Reshaping a minibinder against a bacterial glycosyltransferase

The starting design is an 87-residue minibinder that lays two of its strands alongside strands of the target, a bacterial glycosyltransferase family 2 protein. All structures and outcomes here are computed predictions, untested by experiment.

Target sequence: MLADTRPILSVIVPVYNVEDTLSKCVDSILDQPFRDLELILVDDGSPDRSGTMCDEIAFRDSRVVVVHKANGGLSSARNAGLDIARGQFISFVDSDDWVSSDFYVENINILSHVKSLDMILLMSKRSMRTLNPRH

Starting design: LRLLIYKRSRGGRFNFQFIFGMDDPEFLAFVRANPDLFASAKNMSVEEMKEQLEKVKELVAEALRSQGKDEEAEDFVEAMDEVIESI

Modelled complex:
Amino acid sequence: MLADTRPILSVIVPVYNVEDTLSKCVDSILDQPFRDLELILVDDGSPDRSGTMCDEIAFRDSRVVVVHKANGGLSSARNAGLDIARGQFISFVDSDDWVSSDFYVENINILSHVKSLDMILLMSKRSMRTLNPRH
Amino acid sequence: LRLLIYKRSRGGRFNFQFIFGMDDPEFLAFVRANPDLFASAKNMSVEEMKEQLEKVKELVAEALRSQGKDEEAEDFVEAMDEVIESI
């Protein structure tokens, strides 16, 4: 990141009809100790307050990018987020879910020490697998 | 390509997420064709999680083979089989 002006991580959250859960999801991402991220909220034509809430969130935090689009479903919303993502890494998070406070600090640190397609990890806290175990 | 699969267990059910790098254009094209495959999943049984991981394994291996990367596909399958068997 310091040698590149782009964020290290793009978190993509599709948003549709989630006015009751969106705030918890967003707060879990933005309040992380890991700060070098952009949060891309893709409003997929929400009929409730979700779209307005996306705009309110972006007003409060400059790391937030909002895309408003006509309803096309979750796949189209995830791809719309990918189209504008600038991060070295991508994380998809559902708008009715949340991430633990140390999730990105721990996991981005692990990924930053892997240089190639030699790492597939299954993390259940302290568990790990790689493609090339000789490393 | 850098790919992390994070598993969190709670009472015999699982949540999992993917984090992946954007620096591999062939893998990125694969993600764009399969955006739901790399989304987070919640409240899965062991069997549901194994089924999903088998699907990821098969689709990624097929993409690697179509690129002429057969040895990489075999290594990927072996790594995924170890992960699947561990749960």

Residues belong to the binder unless marked as the target's. In the first strand, Ile5 and Lys7 pair with the backbone of target Leu121 and Met123. In the second, Phe20 pairs with target Ile90. Leu4, Tyr6 and Ile19 rest against the target helix bearing Phe103 and Leu111, while Arg32, Pro35 and Asp36 meet another helix around target Arg78. Each mutant is built from and compared with the working design, the best so far.

1. Incorporating lysine in place of Leu3, glutamate in place of Phe20 and leucine in place of Phe38 is predicted to reduce affinity sharply. Both phenylalanines originally touch target Phe92, and Leu3 grazes target Met119 and its neighbours. The mutant cannot be placed reliably, perhaps because it brings charges to hydrophobic surfaces. The starting design stays.

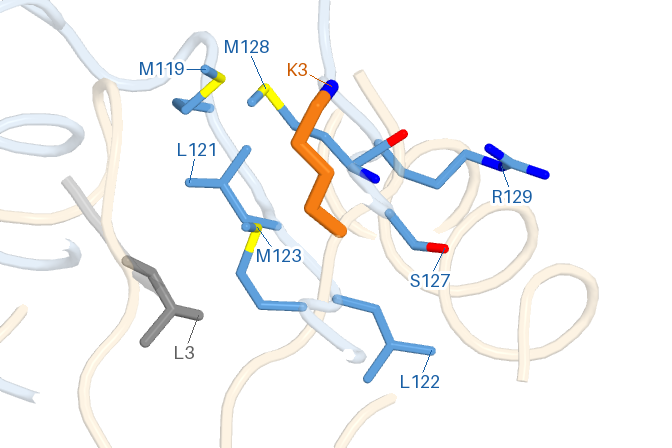
Lysine in place of Leu3, overlaid on the earlier pose near target Met119 and Leu121, with the old side chain gray, the new one orange and target residues blue. Throughout, dashed lines are the polar contacts of just the one model drawn; a bond that most other predictions lack is treated as absent in the text.

2. Our model suggests that methionine in place of Gln17, with tyrosine in place of Arg32, severely hinders recognition of the target. Gln17 lies against target Phe103, and Arg32 forms a salt bridge with target Asp83. No dependable complex emerges, possibly because tyrosine cannot supply that charge pairing.

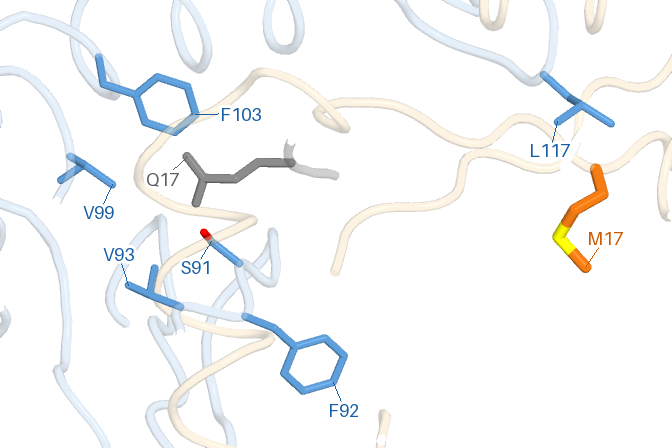
Methionine in place of Gln17, overlaid on the earlier pose near target Phe92 and Phe103.

3. For alanine in place of Arg32, threonine in place of Pro35 and tyrosine in place of Ser86, predicted binding is much lower. Ser86 only brushes the target, but Arg32 and Pro35 hold the target helix spanning Ser75 to Asp83. Weakening that hold is a plausible cause, although the mutant's position is uncertain.

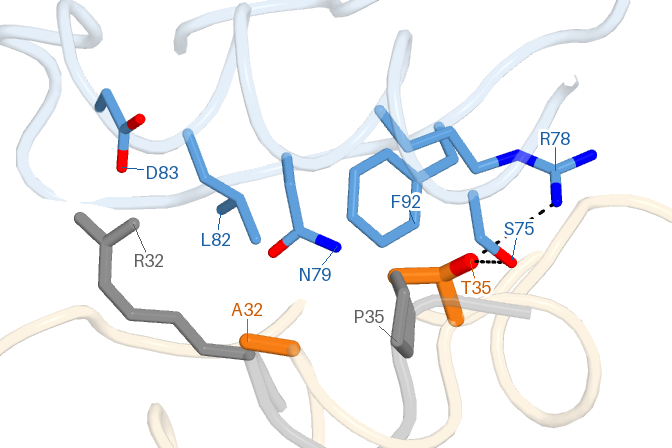
Threonine in place of Pro35 and alanine in place of Arg32, with target Ser75, Arg78, Asn79 and Asp83.

4. Incorporating arginine in place of Ser9 and valine in place of Arg10 is expected to reduce affinity. Ser9 skims target Ser124, and neither Arg10 nor the new side chains engage the target consistently. The contacts do not explain the decline.

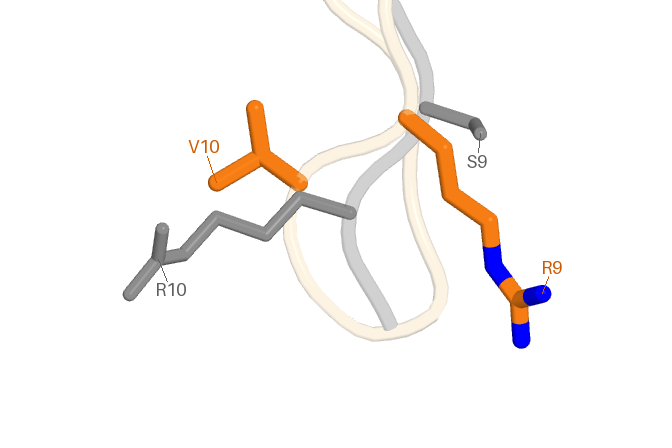
Arginine in place of Ser9 and valine in place of Arg10, with the old binder overlaid on the new pose.

5. Our model suggests that tryptophan in place of Leu3, serine in place of Ile19 and leucine in place of Ala79 greatly hinder recognition. Ile19 normally nestles among target Phe103, Tyr104 and Leu111, a hydrophobic patch that small, polar serine probably fills poorly. Without a trustworthy structure, the other replacements remain suspects too.

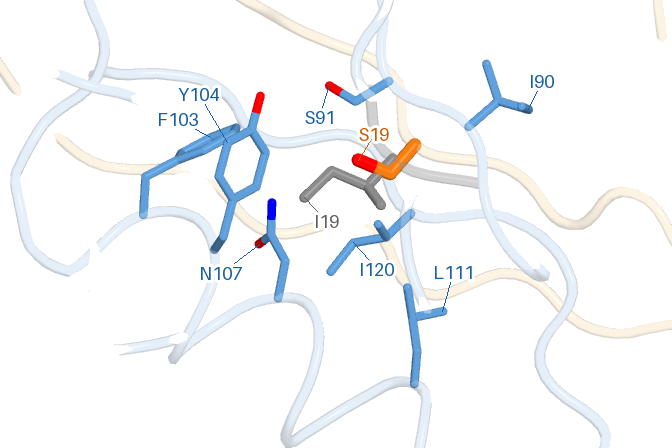
Serine in place of Ile19, with target Phe103, Tyr104 and Leu111.

6. For valine in place of Leu3 and tryptophan in place of Arg8, computed binding is lower. Val3 settles against target Met119, but Trp8 finds no lasting partner where arginine lightly touched target Trp98 and Met123. Lys42 also loses its hydrogen bond to target Asp96, which may contribute.

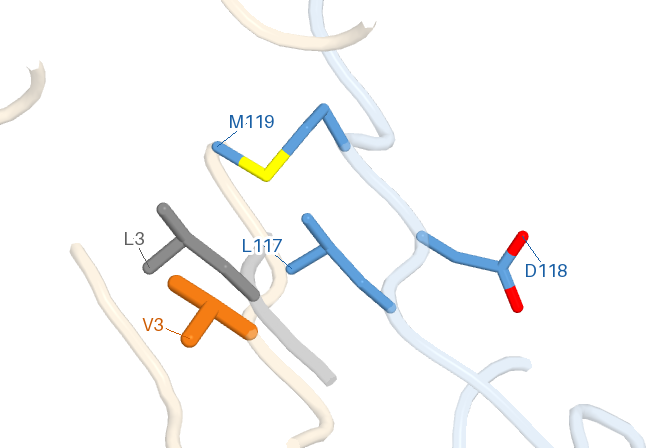
Valine in place of Leu3, with target Leu117, Asp118 and Met119.

7. Incorporating leucine in place of Arg2 and phenylalanine in place of Lys42 is predicted to reduce affinity greatly. Arg2 donates hydrogen bonds to the backbone of target Leu111 and Val114, and Lys42 forms a salt bridge with target Asp96. The nonpolar replacements can do neither, which may explain why the binder shifts and Leu4 leaves target Asn107 and Leu111.

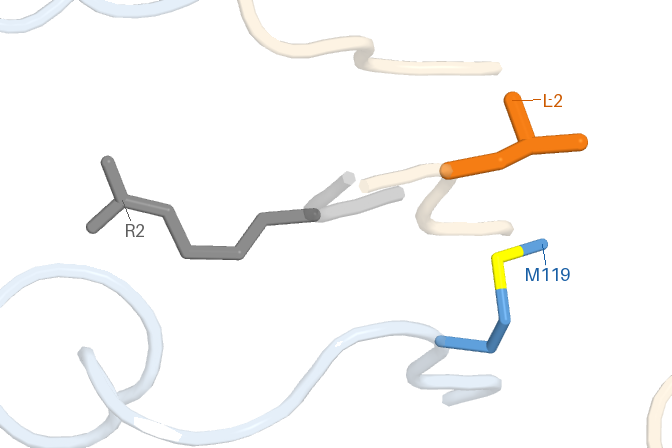
Leucine in place of Arg2 near target Met119, with the old binder overlaid on the new pose.

8. Our model suggests that leucine in place of Gln17, alanine in place of Phe20 and glutamine in place of Pro35 strongly hinder recognition. The mutant has no convincing placement. Likely costs include the ring that covered target Ile90 and Phe92 and the rigid proline that fitted against target Ser75, Arg78 and Asn79.

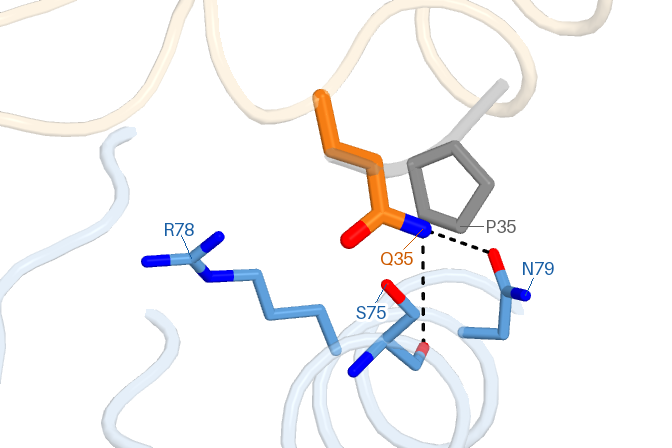
Glutamine in place of Pro35, with target Ser75, Arg78 and Asn79.

9. For valine in place of Tyr6, tryptophan in place of Phe20 and phenylalanine in place of Ala79, modelled binding is lower. Trp20 preserves the old contacts, while the shorter Val6 keeps target Phe103 but loses target Met123. Position 79 trades target Leu131 for target Ile120 and Leu121. No single replacement can be blamed.

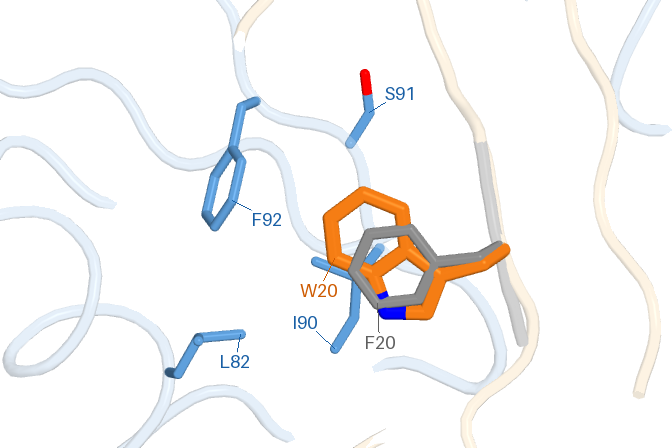
Tryptophan in place of Phe20, with target Ile90 and Phe92.

10. Incorporating isoleucine in place of Leu1, alanine in place of Leu4 and glutamate in place of Gln17 is expected to reduce affinity. Ile1 gains backbone pairing with target Asp118, but Ala4 reaches only target Leu111, and Glu17 sits near target Asp97. Thinner packing and repulsion between the acids probably outweigh the gain.

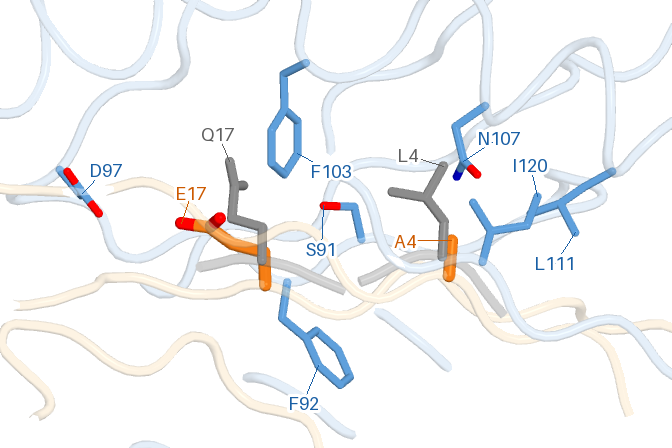
Alanine in place of Leu4 and glutamate in place of Gln17, with target Asp97, Phe103 and Leu111.

11. Our model suggests that glycine in place of Leu4, methionine in place of Phe38 and tryptophan in place of Phe76 hinder recognition. Glycine gives up the leucine's packing, and the other two replacements make only glancing contact. The binder shifts, taking Tyr6 and Ile19 off target Phe103, perhaps for want of hydrophobic anchors. The working design is still the starting one.

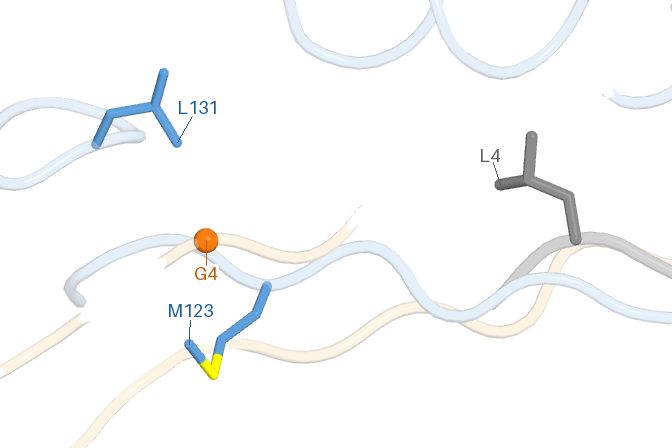
Glycine in place of Leu4, with target Met123 and Leu131 and the old binder overlaid on the new pose.

12. For valine in place of Lys7, arginine in place of Ser9 and threonine in place of Met22, predicted binding is higher. Thr22 keeps the methionine's contacts, adds hydrogen bonds to the backbone of target Gly87 and Gln88, and rests against target Phe89. Its short, hydroxyl-bearing side chain seems well suited to this loop. Val7, a good strand former, retains the lysine's contacts, while Arg9 has no stable partner. Credit cannot be divided, and all three replacements enter the working design.

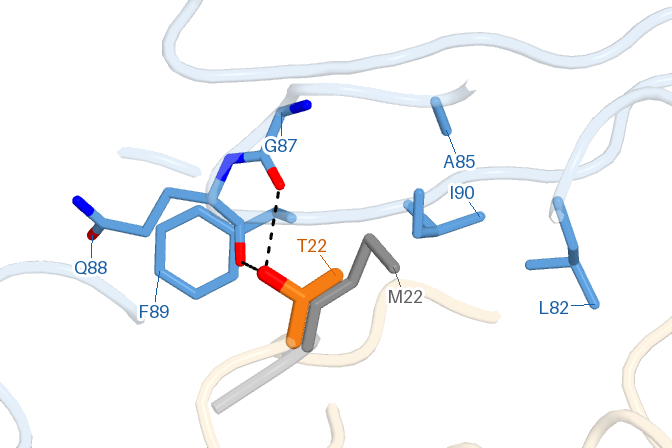
Threonine in place of Met22, with target Gly87, Gln88, Phe89 and Ile90.

13. Incorporating asparagine in place of Leu1 and leucine in place of Arg9 is predicted to reduce affinity. Position 1 exchanges packing against target Asp118 for backbone pairing with target Leu117, and position 9 stays unengaged. The cost may be indirect, as Ile19 loses target Ile108 and Thr22 loses target Phe89.

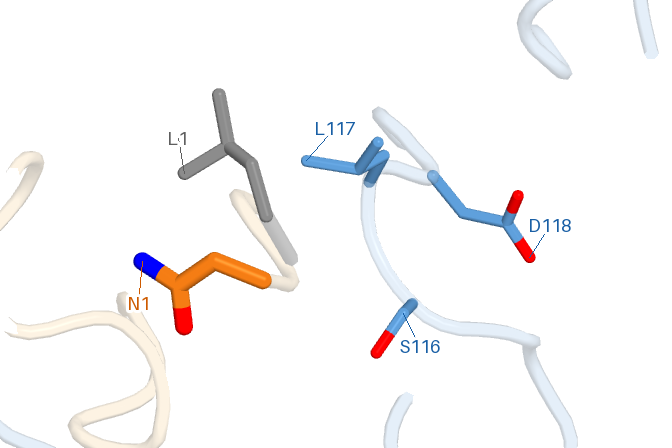
Asparagine in place of Leu1, with target Ser116, Leu117 and Asp118.

14. Our model suggests that glutamine in place of Asp75, asparagine in place of Phe76 and isoleucine in place of Val83 hinder recognition. All three new side chains, in the binder's third helix, touch the target, with position 83 moving from target Ile120 to target Leu121, Arg129 and Leu131. These contacts offer no clear explanation.

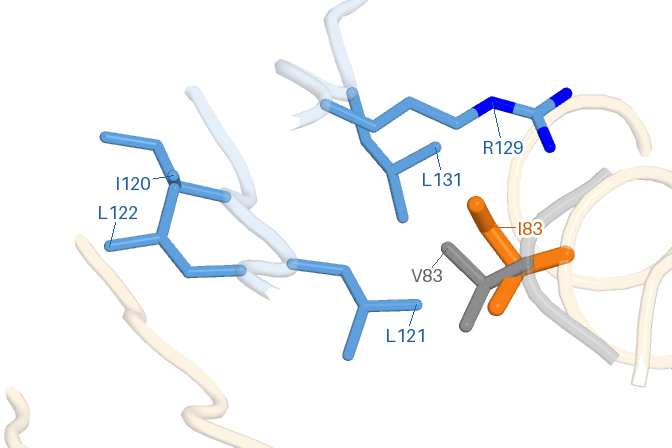
Isoleucine in place of Val83, with target Ile120, Leu121, Arg129 and Leu131.

15. For phenylalanine in place of Ile5 and isoleucine in place of Ala39, computed binding is lower. Phe5 pairs with the backbone of target Ile120 instead of target Leu121. Ile39 presses against target Arg78, while nearby Asp36 loses its packing against target Ser75. Added bulk may disturb either site.

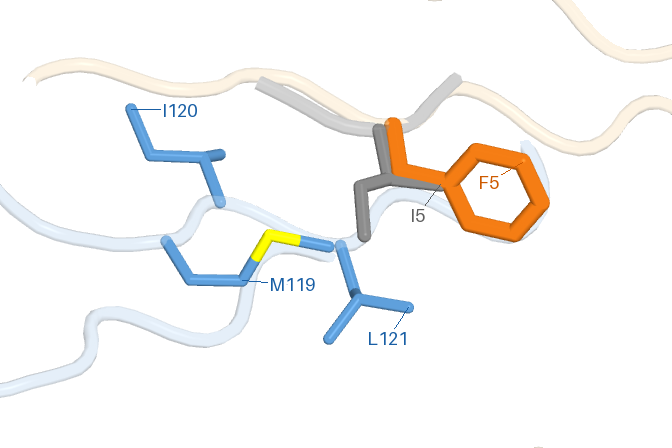
Phenylalanine in place of Ile5, with target Met119, Ile120 and Leu121.

16. Incorporating aspartate in place of Tyr6 and isoleucine in place of Phe18 is predicted to boost affinity. Asp6 gives up target Met123, stays against target Phe103 and accepts a hydrogen bond from target Asn107. Arg8 now reaches target Phe103 and forms a salt bridge with target Glu106, and Leu4 gains target Ile110. The smaller aspartate may let the strand fit this helix better, though Ile18, as marginal at the interface as Phe18, could help indirectly. Both replacements join the working design.

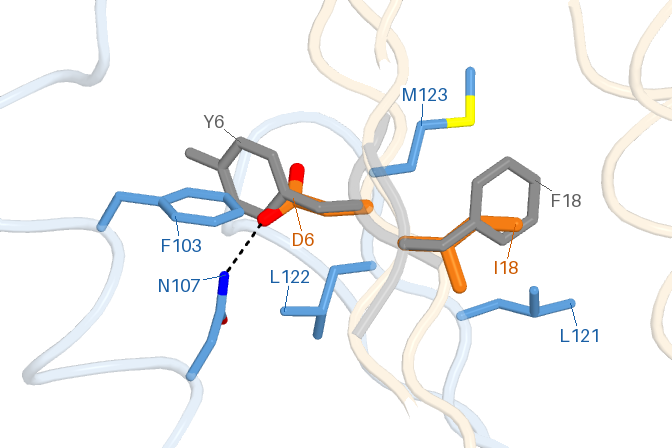
Aspartate in place of Tyr6 and isoleucine in place of Phe18, with target Phe103, Asn107 and Met123.

17. Our model suggests that arginine in place of both Asp6 and Lys42, with methionine in place of Ala79, hinders recognition. Arg6 and Arg42 gain salt bridges to target Glu106 and Asp97 respectively, and Met79 packs more widely than alanine. However, Arg8 loses target Phe103, Ile19 loses target Phe89, and Thr22 loses its hydrogen bond to target Gly87. These losses may outweigh the gains, and the working design stands.

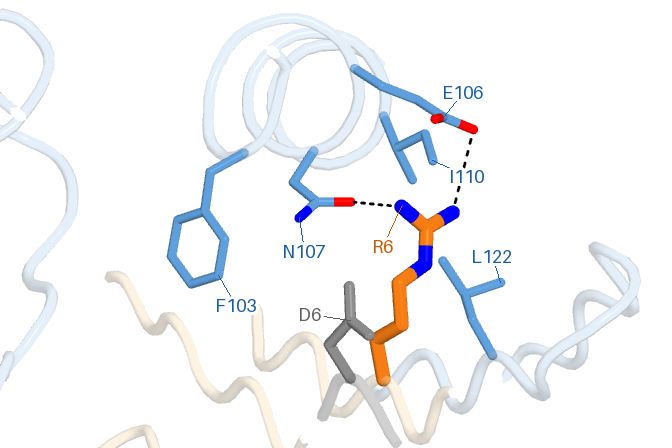
Arginine in place of Asp6, with target Phe103, Glu106 and Asn107.

The best design is mutant 16, which carries Asp6, Val7, Arg9, Ile18 and Thr22 and is predicted to bind far better than the start.

Final design: LRLLIDVRRRGGRFNFQIIFGTDDPEFLAFVRANPDLFASAKNMSVEEMKEQLEKVKELVAEALRSQGKDEEAEDFVEAMDEVIESI

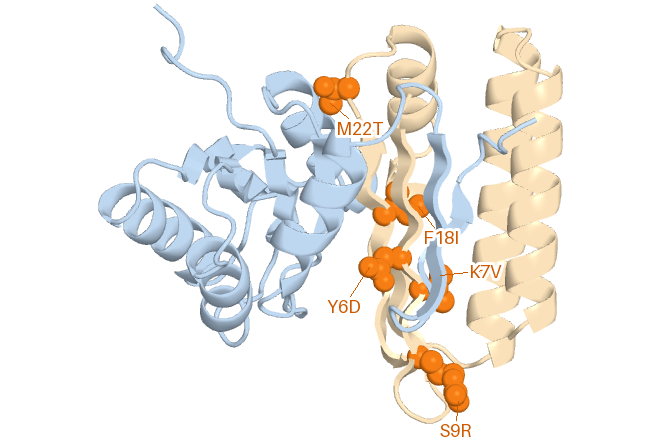
The whole final complex, with the target pale blue, the binder pale orange and side chains that differ from the start as orange spheres.

Against this target, the predictions favor two binder strands paired with the target's backbone, one along target Ile120 to Ser124 and the other at target Ile90. They favor substantial hydrophobic side chains at binder positions 4 and 19, against target Leu111 and its surroundings, and aromatic rings at 20 and 38, against target Phe92. Short polar side chains appear to suit position 6, beside target Asn107, and position 22, beside target Gly87 and Gln88, with valine fitting the strand at 7.

Around this core, the favored design keeps Arg2 bonded to the backbone of target Leu111, Lys42 against target Asp97 and Pro35 against target Asn79. Arg8, Arg32 and Asp36 pair with target Glu106, Asp83 and Arg78 respectively. Because every mutant combines replacements, these preferences are inferences. The predictions argue against shrinking the hydrophobic anchors or making them polar, removing the surrounding charges, placing an acid near target Asp97, and adding bulk that gains new contacts at the expense of established ones.